# Residue by residue: fitting a nanobody to an actinomycete RNA methyltransferase

The target is an RNA methyltransferase from Actinomycetes, an enzyme that transfers methyl groups to RNA; the sequence here may be just one domain of it. The structures are computed, and so is every verdict on binding: interface scores stand behind them, not experiments.

Target sequence: MVVLDPPRAGAGRKTVEHLSSLGARRIAYVACDPAALARDLAYFRDGGYRVRTLRVFDLFPMTHHVECVAILEPAEKGR

Starting nanobody: QVQLVESGGGLVQAGGSLRLSCAASGSISSIDLMGWYRQAPGKQRDFLAVIDIDGDEGYADSVKGRFTISRDNAKNTAYLQMNSLKVEDTAVYYCAAITIRPGLTLYWGQGTQVTVSS

Predicted complex (target, then binder):
């Protein structure tokens, strides 16, 4: 499993395309802004991934930060 | 396919409370995340709160303790309870929804104005 915790603005298209080419069976994408997360998830979809789950967590209780976690997996027609 | 309609905005005095609603309609199987944002004139749209389909919530630091998000999955509706309102909370408030089935989509409402007077 690959874990991605990009900056607030997101990972960006080029980073997502590179990660998609690595062929990971599971990607965990962690973000604090749901709208930025949705943009990057669309880039992963173009790279052959689908969103398996999307949930809110408090991954770092001492920091009191919102963490939206998307679990990605290769799509049926994937790569 | 999904439309979001916000309601409950208006004029309120500082220290007061408002409850916003966001009703989702259209071709909906499930909505994975619902959330609230706001935008003051000349500023970027700011994240406020998010809630997942299981009811787990998250808040921006600026509103934690004053704002509460909730949802009613049977009605496909999210709520934002805003307490202890300040003049700096004046903004257009937007509802957002994210679905992951049949594919990933982000939806926005048209916005509702909240004005807090001193």
């Amino acid at each position: 499993m690959v874990v991605l915790d990009p900056p607030r603005a997101g990972a960006g298209r080029k980073t997502v395309e590179h990660l998609s080419s690595l062929g990971a069976r599971r990607i965990a994408y962690v973000a604090c802004d749901p709208a930025a997360l949705a943009r990057d998830l669309a880039y992963f979809r173009d790279g052959g991934y689908r969103v398996r789950t999307l949930r809110v967590f408090d991954l770092f209780p001492m920091t009191h930060h919102v963490e939206c976690v998307a679990i990605l997996e290769p799509a049926e027609k994937g790569r | 396919q999904v439309q979001l309609v916000e309601s409950g905005g208006g004029l309120v005095q500082a220290g007061g409370s408002l409850r916003l609603s966001c009703a989702a309609s259209g071709s909906i199987s499930s909505i994975d995340l619902m959330g609230w944002y706001r935008q003051a004139p000349g500023k970027q749209r700011d994240f406020l709160a998010v809630i997942d389909i299981d009811g787990d919530e998250g808040y921006a630091d600026s509103v934690k303790g004053r704002f509460t998000i909730s949802r009613d999955n049977a009605k496909n509706t999210a709520y934002l309870q805003m307490n202890s309102l300040k003049v700096e909370d004046t903004a257009v408030y937007y509802c957002a929804a994210i679905t992951i089935r049949p594919g990933l989509t982000l939806y926005w409402g048209q916005g509702t104005q909240v004005t807090v007077s001193s």

Both chains are numbered sequentially, so the nanobody numbers are not a standard antibody scheme.

The starting design sat over a mostly greasy surface. One side was a target helix running from Pro34 to Arg45; the other was a strand from Val51 to Val56, with a loop around His64 to Val66 at the edge. From CDR3, binder Ile98, Ile100, Leu104 and Leu106 covered target Leu54, Val51 and the helix alanines. Binder Leu33 (CDR1) pressed on target Leu54, and binder Val50 (CDR2) sat between target Pro34 and Val56. The polar contacts lay around this core: binder Asp52 and Asp54 met target Arg55, and framework Tyr37 hydrogen-bonded to target Asp33 and to the backbone of target Ala35.

## 1. V50I

This mutation lengthened a CDR2 side chain that rested on target Pro34 and Val56. The variant was predicted to impair binding severely, and the incumbent stayed. The model could not settle on a reliable placement, so there are no new contacts to read. Isoleucine is only slightly larger than valine, which suggests there was little spare room here.

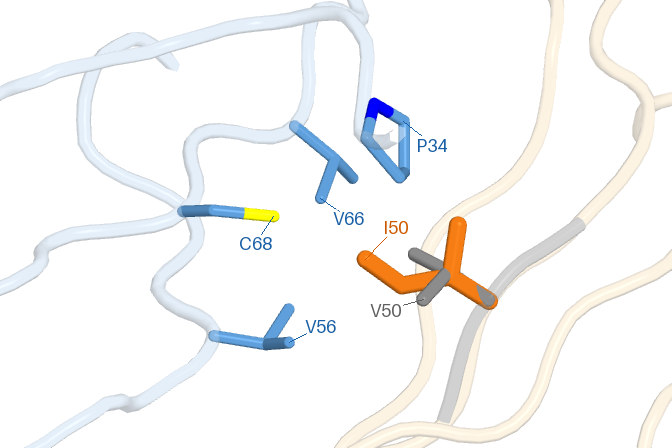
V50I in close-up, with the old side chain gray, the new one orange and target Pro34, Val56, Val66 and Cys68 blue. The close-ups each come from a single predicted structure, whose polar contacts are dashed; only those that persist from model to model count as bonds in the text.

## 2. I98L + L106F

Both mutations were in CDR3. Ile98 had touched target Pro34, Ala38 and Leu54, while Leu106 lay on target Ala35 and Ala38. The pair was favored by the calculation and became the incumbent. Leu98 kept target Ala38 and Leu54 but gave up Pro34, which Phe106 picked up alongside both alanines. Elsewhere, binder Phe47 gained target Val66 and binder Asp61 gained target His64, while binder Asp32 and Lys64 lost contacts. The broad aromatic ring at 106 probably helped cover the helix, though this trial cannot divide the credit.

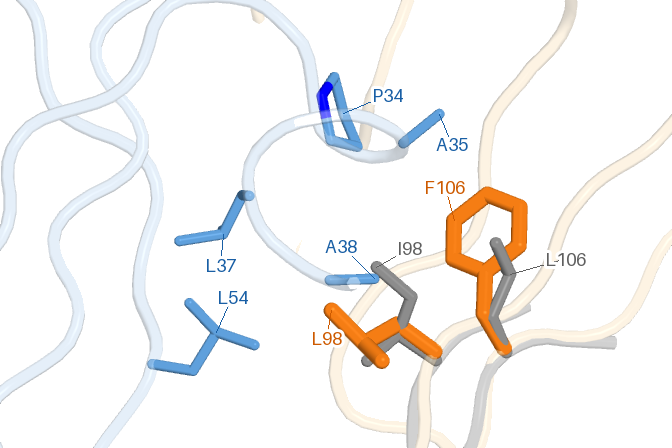
I98L and L106F beside target Pro34, Ala35, Leu37, Ala38 and Leu54.

## 3. D52E

Asp52 in CDR2 packed against target Arg55 and Val56, and its side chain hydrogen-bonded to the backbone of Val56. Glutamate keeps the negative charge but is longer. The calculation strongly disfavored the change, with no trustworthy pose, and the incumbent was kept. Since the charge was unchanged, the added length is the likelier problem.

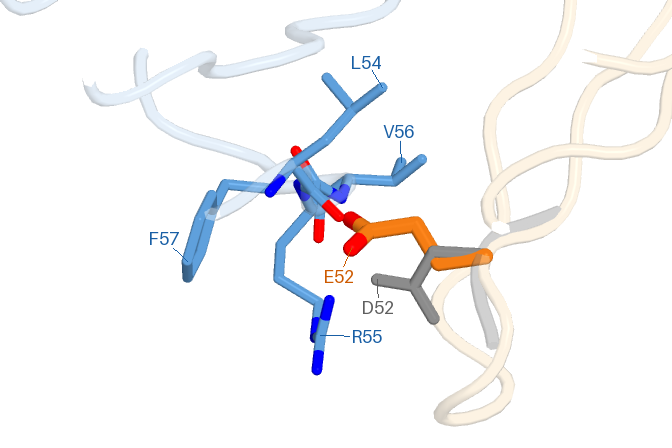
D52E, laid onto the earlier design's pose, near target Leu54, Arg55, Val56 and Phe57.

## 4. L33T

In CDR1, Leu33 pressed on target Leu54. Threonine is smaller and partly polar. This variant scored far below the incumbent, which remained in place, and its position on the target could not be modelled with confidence. The likely cost was hydrophobic cover over target Leu54.

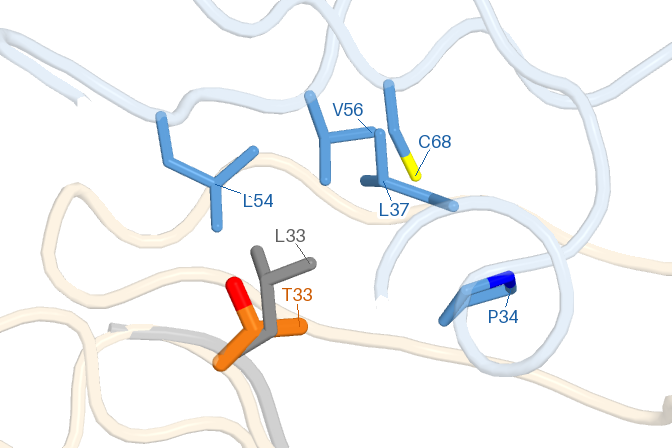
L33T, laid onto the earlier design's pose, near target Pro34, Leu37, Leu54, Val56 and Cys68.

## 5. D56G + E57P + F106L

Two mutations fell in CDR2, where Asp56 packed on target Val56 and Glu57 only grazed it. The third put leucine back at 106, in place of the phenylalanine on target Pro34, Ala35 and Ala38. Together they ranked worse, and the incumbent stood. Gly56 made only slight contact with target Val56, Leu106 no longer reached Pro34, and binder Asp54 lost its packing on target Arg55. Less contact fits the predicted loss, but the three mutations cannot be separated here.

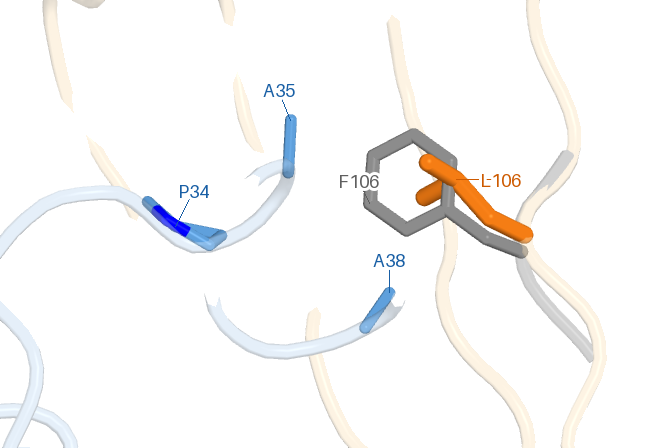
F106L beside target Pro34, Ala35 and Ala38.

## 6. L33E + D52N

Here the leucine on target Leu54 became a charged glutamate, and Asp52, the neighbor of target Arg55 and Val56, became a neutral asparagine. A large loss was predicted, so the incumbent carried on. No dependable pose emerged. A charge facing target Leu54 and a missing charge near target Arg55 both look unfavorable, but either could have been the main fault.

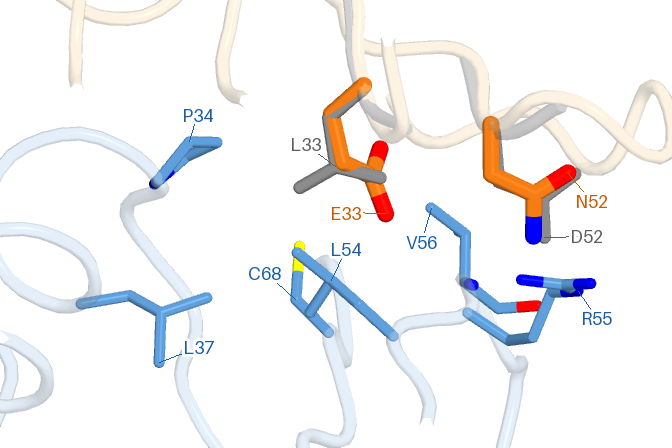
L33E and D52N, laid onto the earlier design's pose, near target Pro34, Leu37, Leu54, Arg55, Val56 and Cys68.

## 7. L33F + Y59F + F106I

Leu33 still covered target Leu54, Tyr59 brushed target His64 and Val66, and Phe106 lay across target Pro34, Ala35 and Ala38. All three replacements were hydrophobic. Even so, the variant ranked far worse than the incumbent, which was retained, and the model gave no reliable arrangement. Greasiness alone was evidently not enough; shape may matter at 33, at 106 or at both.

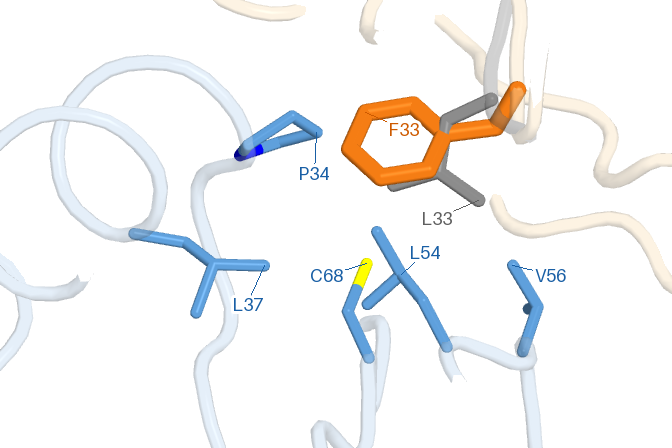
L33F, laid onto the earlier design's pose, near target Pro34, Leu37, Leu54, Val56 and Cys68.

## 8. D52G + Y59I + I100M

This variant removed the Asp52 side chain, swapped Tyr59 at the edge near target His64 and Val66, and replaced Ile100, which packed on target Val51 and Leu54. It was predicted to impair binding, leaving the incumbent unchanged. Met100 kept both of its target contacts. Gly52 made only faint contact with target Val56, binder Asp54 lost its salt bridge to target Arg55, and binder Leu98 came away from target Ala38. Losing the acidic contacts with target Arg55 is a plausible reason, though not an isolated one.

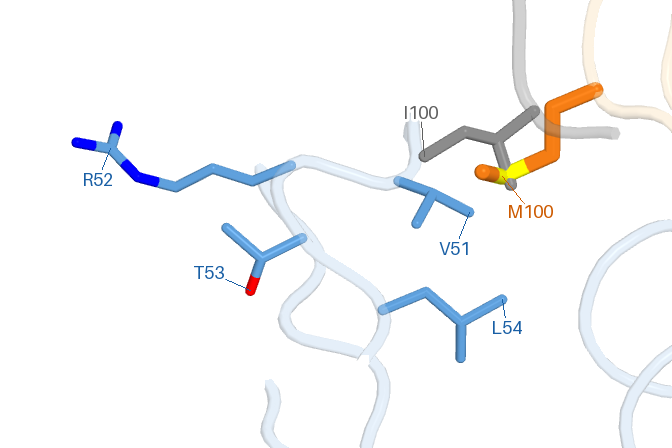
I100M beside target Val51, Arg52, Thr53 and Leu54.

## 9. D54Y + D56G + E57A

All three mutations were in CDR2. Asp54 formed a salt bridge with target Arg55, Asp56 packed on target Val56, and Glu57 was marginal. The combination was predicted to improve binding and became the incumbent. Tyr54 still packed on target Arg55, without the salt bridge, while Gly56 and Ala57 touched target Val56 only lightly. An aromatic ring can pack well against an arginine side chain, but the listed contacts do not really explain the gain.

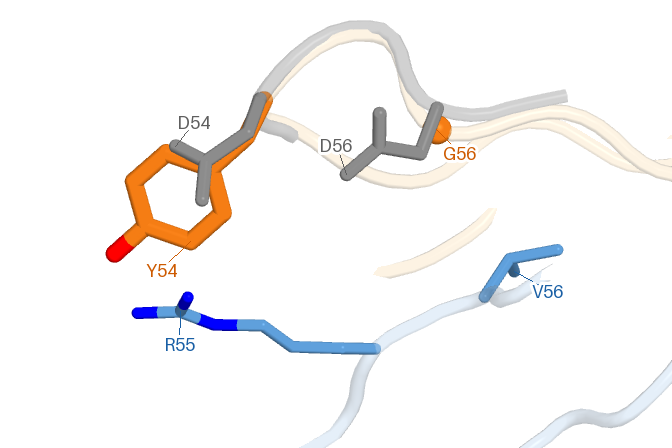
D54Y and D56G beside target Arg55 and Val56.

## 10. G56D + F106D

One mutation restored aspartate at 56, where glycine skimmed target Val56. The other put aspartate at 106, in place of the ring on target Pro34, Ala35 and Ala38. The calculation disfavored the pair heavily, and the incumbent held. No pose could be trusted. A charge against that nonpolar helix patch is the likelier culprit, although the two changes were made together.

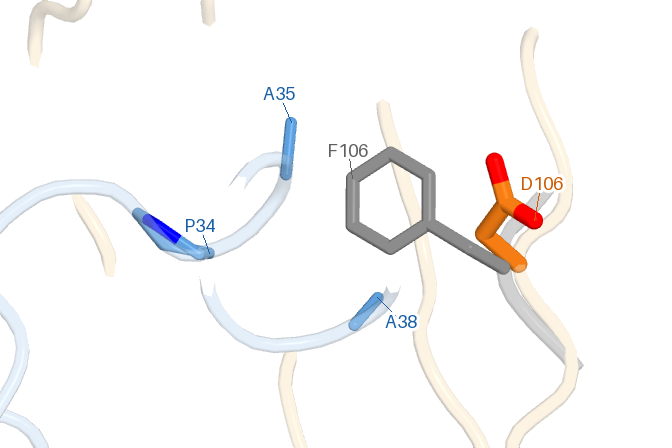
F106D, laid onto the earlier design's pose, near target Pro34, Ala35 and Ala38.

## 11. A57E

This single mutation restored the original glutamate at a position that just reached target Val56. The variant scored level with the incumbent, which was kept. Glu57 made the same faint contact. Position 57 therefore seems to matter little, and the gain in trial 9 more likely came from 54, 56 or both.

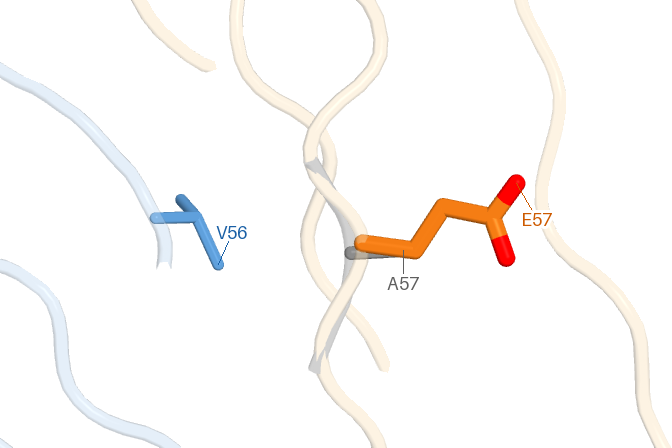
A57E beside target Val56.

## 12. D52G + Y59T + F106V

Asp52 again lost its side chain, along with its contacts to target Arg55 and Val56. Tyr59 became threonine, and the ring at 106 shrank to valine. The predicted loss was large, and the incumbent stayed put. With no reliable pose, the fault cannot be assigned, but both 52 and 106 had given up substantial side chains.

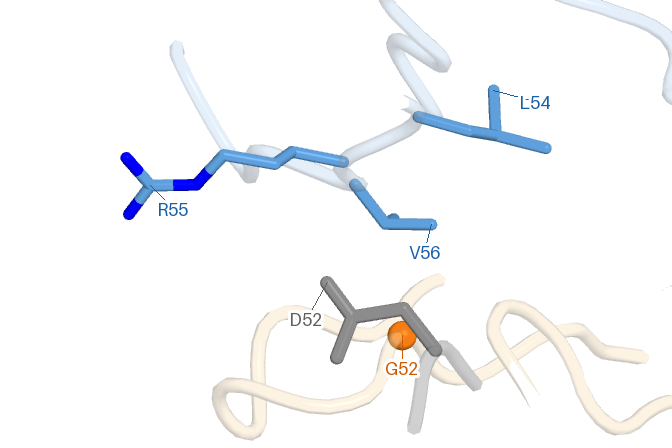
D52G near target Leu54, Arg55 and Val56.

## 13. L33I + Y54F

Both mutations were conservative: Leu33 on target Leu54 became its isomer, and Tyr54 on target Arg55 lost its hydroxyl. The variant nevertheless ranked worse, so the incumbent remained. Ile33 and Phe54 kept those same target contacts, and binder Val50 even gained target Cys68. The contacts do not explain the result.

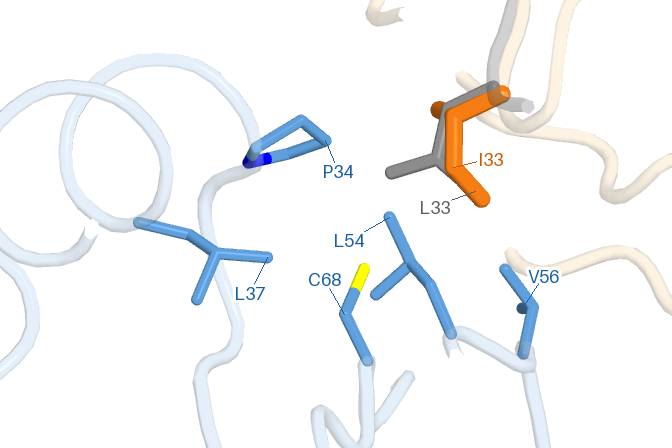
L33I near target Pro34, Leu37, Leu54, Val56 and Cys68.

## 14. L104P

Leu104, in CDR3, packed on target Leu41 and Ala42 near the far end of the helix. Replacing it with proline gave a predicted gain, and the variant became the incumbent. Pro104 kept both contacts and added target Arg45. That wider contact, perhaps helped by proline's rigidity, may account for the improvement.

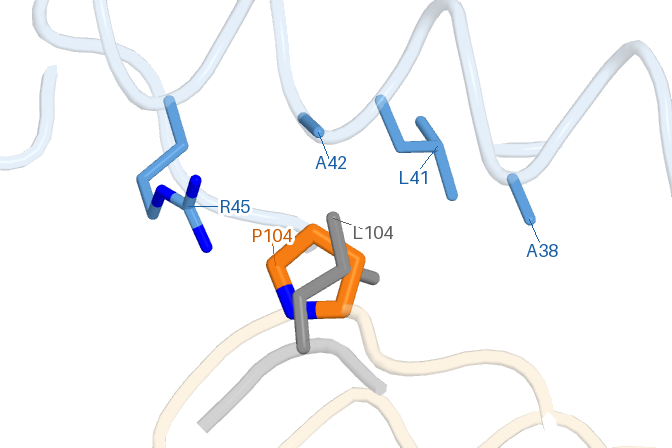
L104P beside target Ala38, Leu41, Ala42 and Arg45.

## 15. V50Y + G58P

Val50 sat on target Pro34 and Val56, and Gly58 lightly touched target Val56 and Val66. Both replacements were bulkier. The variant scored far below the incumbent, which was retained, even though both new residues made more contacts: Tyr50 added target Val66, and Pro58 packed on target Val56, Phe57, Asp58 and Val66. Meanwhile, binder Tyr37 lost its hydrogen bonds to target Asp33 and the Ala35 backbone, and binder Phe47 left target Pro34. The added bulk probably displaced better contacts.

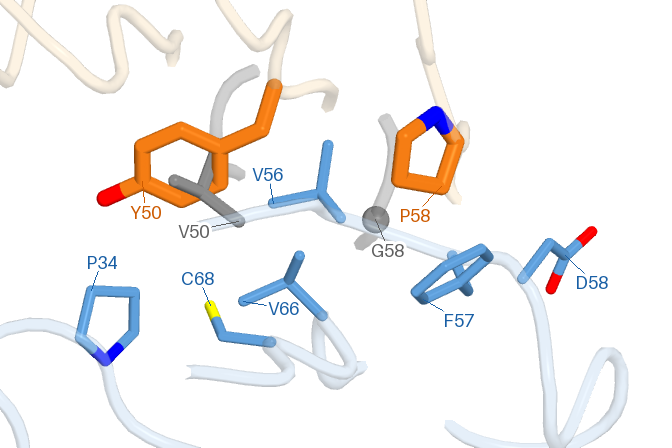
V50Y and G58P near target Pro34, Val56, Phe57, Asp58, Val66 and Cys68.

## 16. Y54V + Y59A

Tyr54 packed on target Arg55, and Tyr59 skimmed target His64 and Val66. Both were cut down to small side chains. The outcome was essentially a tie, and the incumbent was kept. Val54 still packed on target Arg55, and Ala59 grazed the same two residues. Binder Asp52 lost a salt bridge to target Arg55, while binder Lys64 gained a hydrogen bond to the backbone of target His64; these changes may have offset each other.

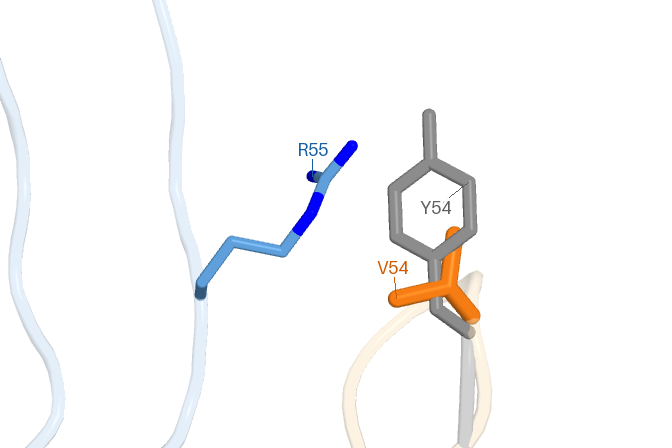
Y54V beside target Arg55.

## 17. F106L

This mutation tested position 106 alone, swapping the ring on target Pro34, Ala35 and Ala38 for leucine. It was predicted to impair binding, and the incumbent stood. Leu106 kept the alanines but lost Pro34, and binder Leu98 lost target Leu54. The smaller side chain probably covered the helix less well.

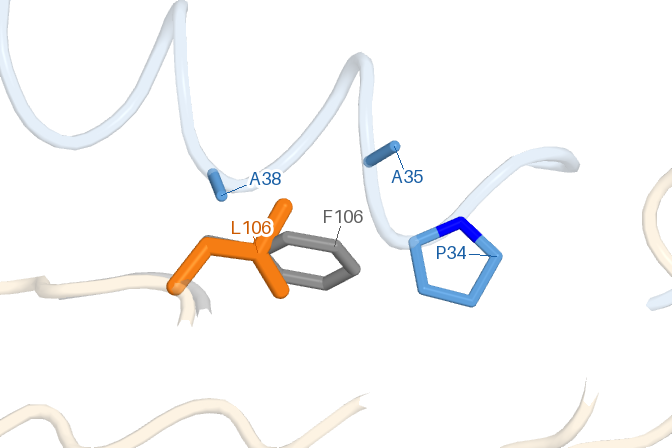
F106L beside target Pro34, Ala35 and Ala38.

## The final design

The overall best was the variant from trial 14, carrying I98L, L106F, D54Y, D56G, E57A and L104P. It ranked far better than the starting design, with a confidently predicted interface.

Final nanobody: QVQLVESGGGLVQAGGSLRLSCAASGSISSIDLMGWYRQAPGKQRDFLAVIDIYGGAGYADSVKGRFTISRDNAKNTAYLQMNSLKVEDTAVYYCAALTIRPGPTFYWGQGTQVTVSS

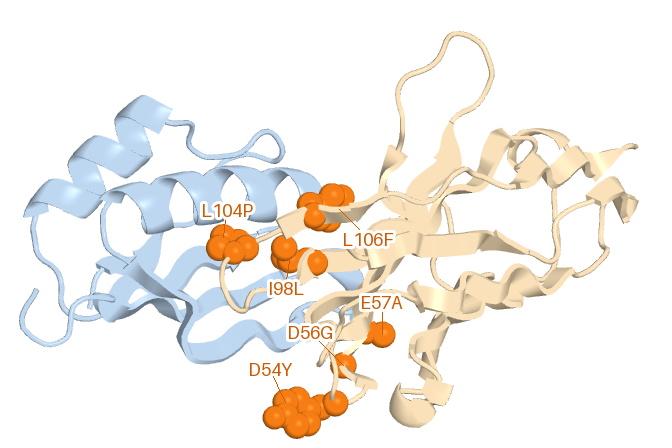
The whole final complex, with the target pale blue, the binder pale orange and the side chains that differ from the start as orange spheres.

## What this target wants from a binder

The predictions favor a snug hydrophobic core with a few well-placed polar contacts. Position 106 has the clearest lesson: phenylalanine suits target Pro34, Ala35 and Ala38, leucine alone was worse, and isoleucine, valine and aspartate appeared only in losing combinations. At 104, proline is preferred over leucine beside target Leu41, Ala42 and Arg45. Leucine at 98 arrived with Phe106, so its own share is unknown.

Position 33 favors leucine against target Leu54. Threonine alone was much worse, and glutamate, phenylalanine and isoleucine all sat in losing combinations. Position 50 favors a compact valine: isoleucine alone failed badly in the calculation, and tyrosine did so alongside G58P.

Near target Arg55, aspartate at 52 is the safest choice. Glutamate was strongly disfavored by itself, while asparagine and glycine lost only in company. Position 54 looks more forgiving: tyrosine came in with a winning group, and valine, paired with Y59A, roughly matched it. Position 57 accepted alanine or glutamate equally.

What to avoid, then, is extra bulk at 50, extra length at 52, polarity at 33 and, more tentatively, charge at 106. Added contacts are no guarantee either, as V50Y + G58P showed: keeping binder Tyr37 and Phe47 well seated on target Asp33, Pro34 and Ala35 appears to be worth more.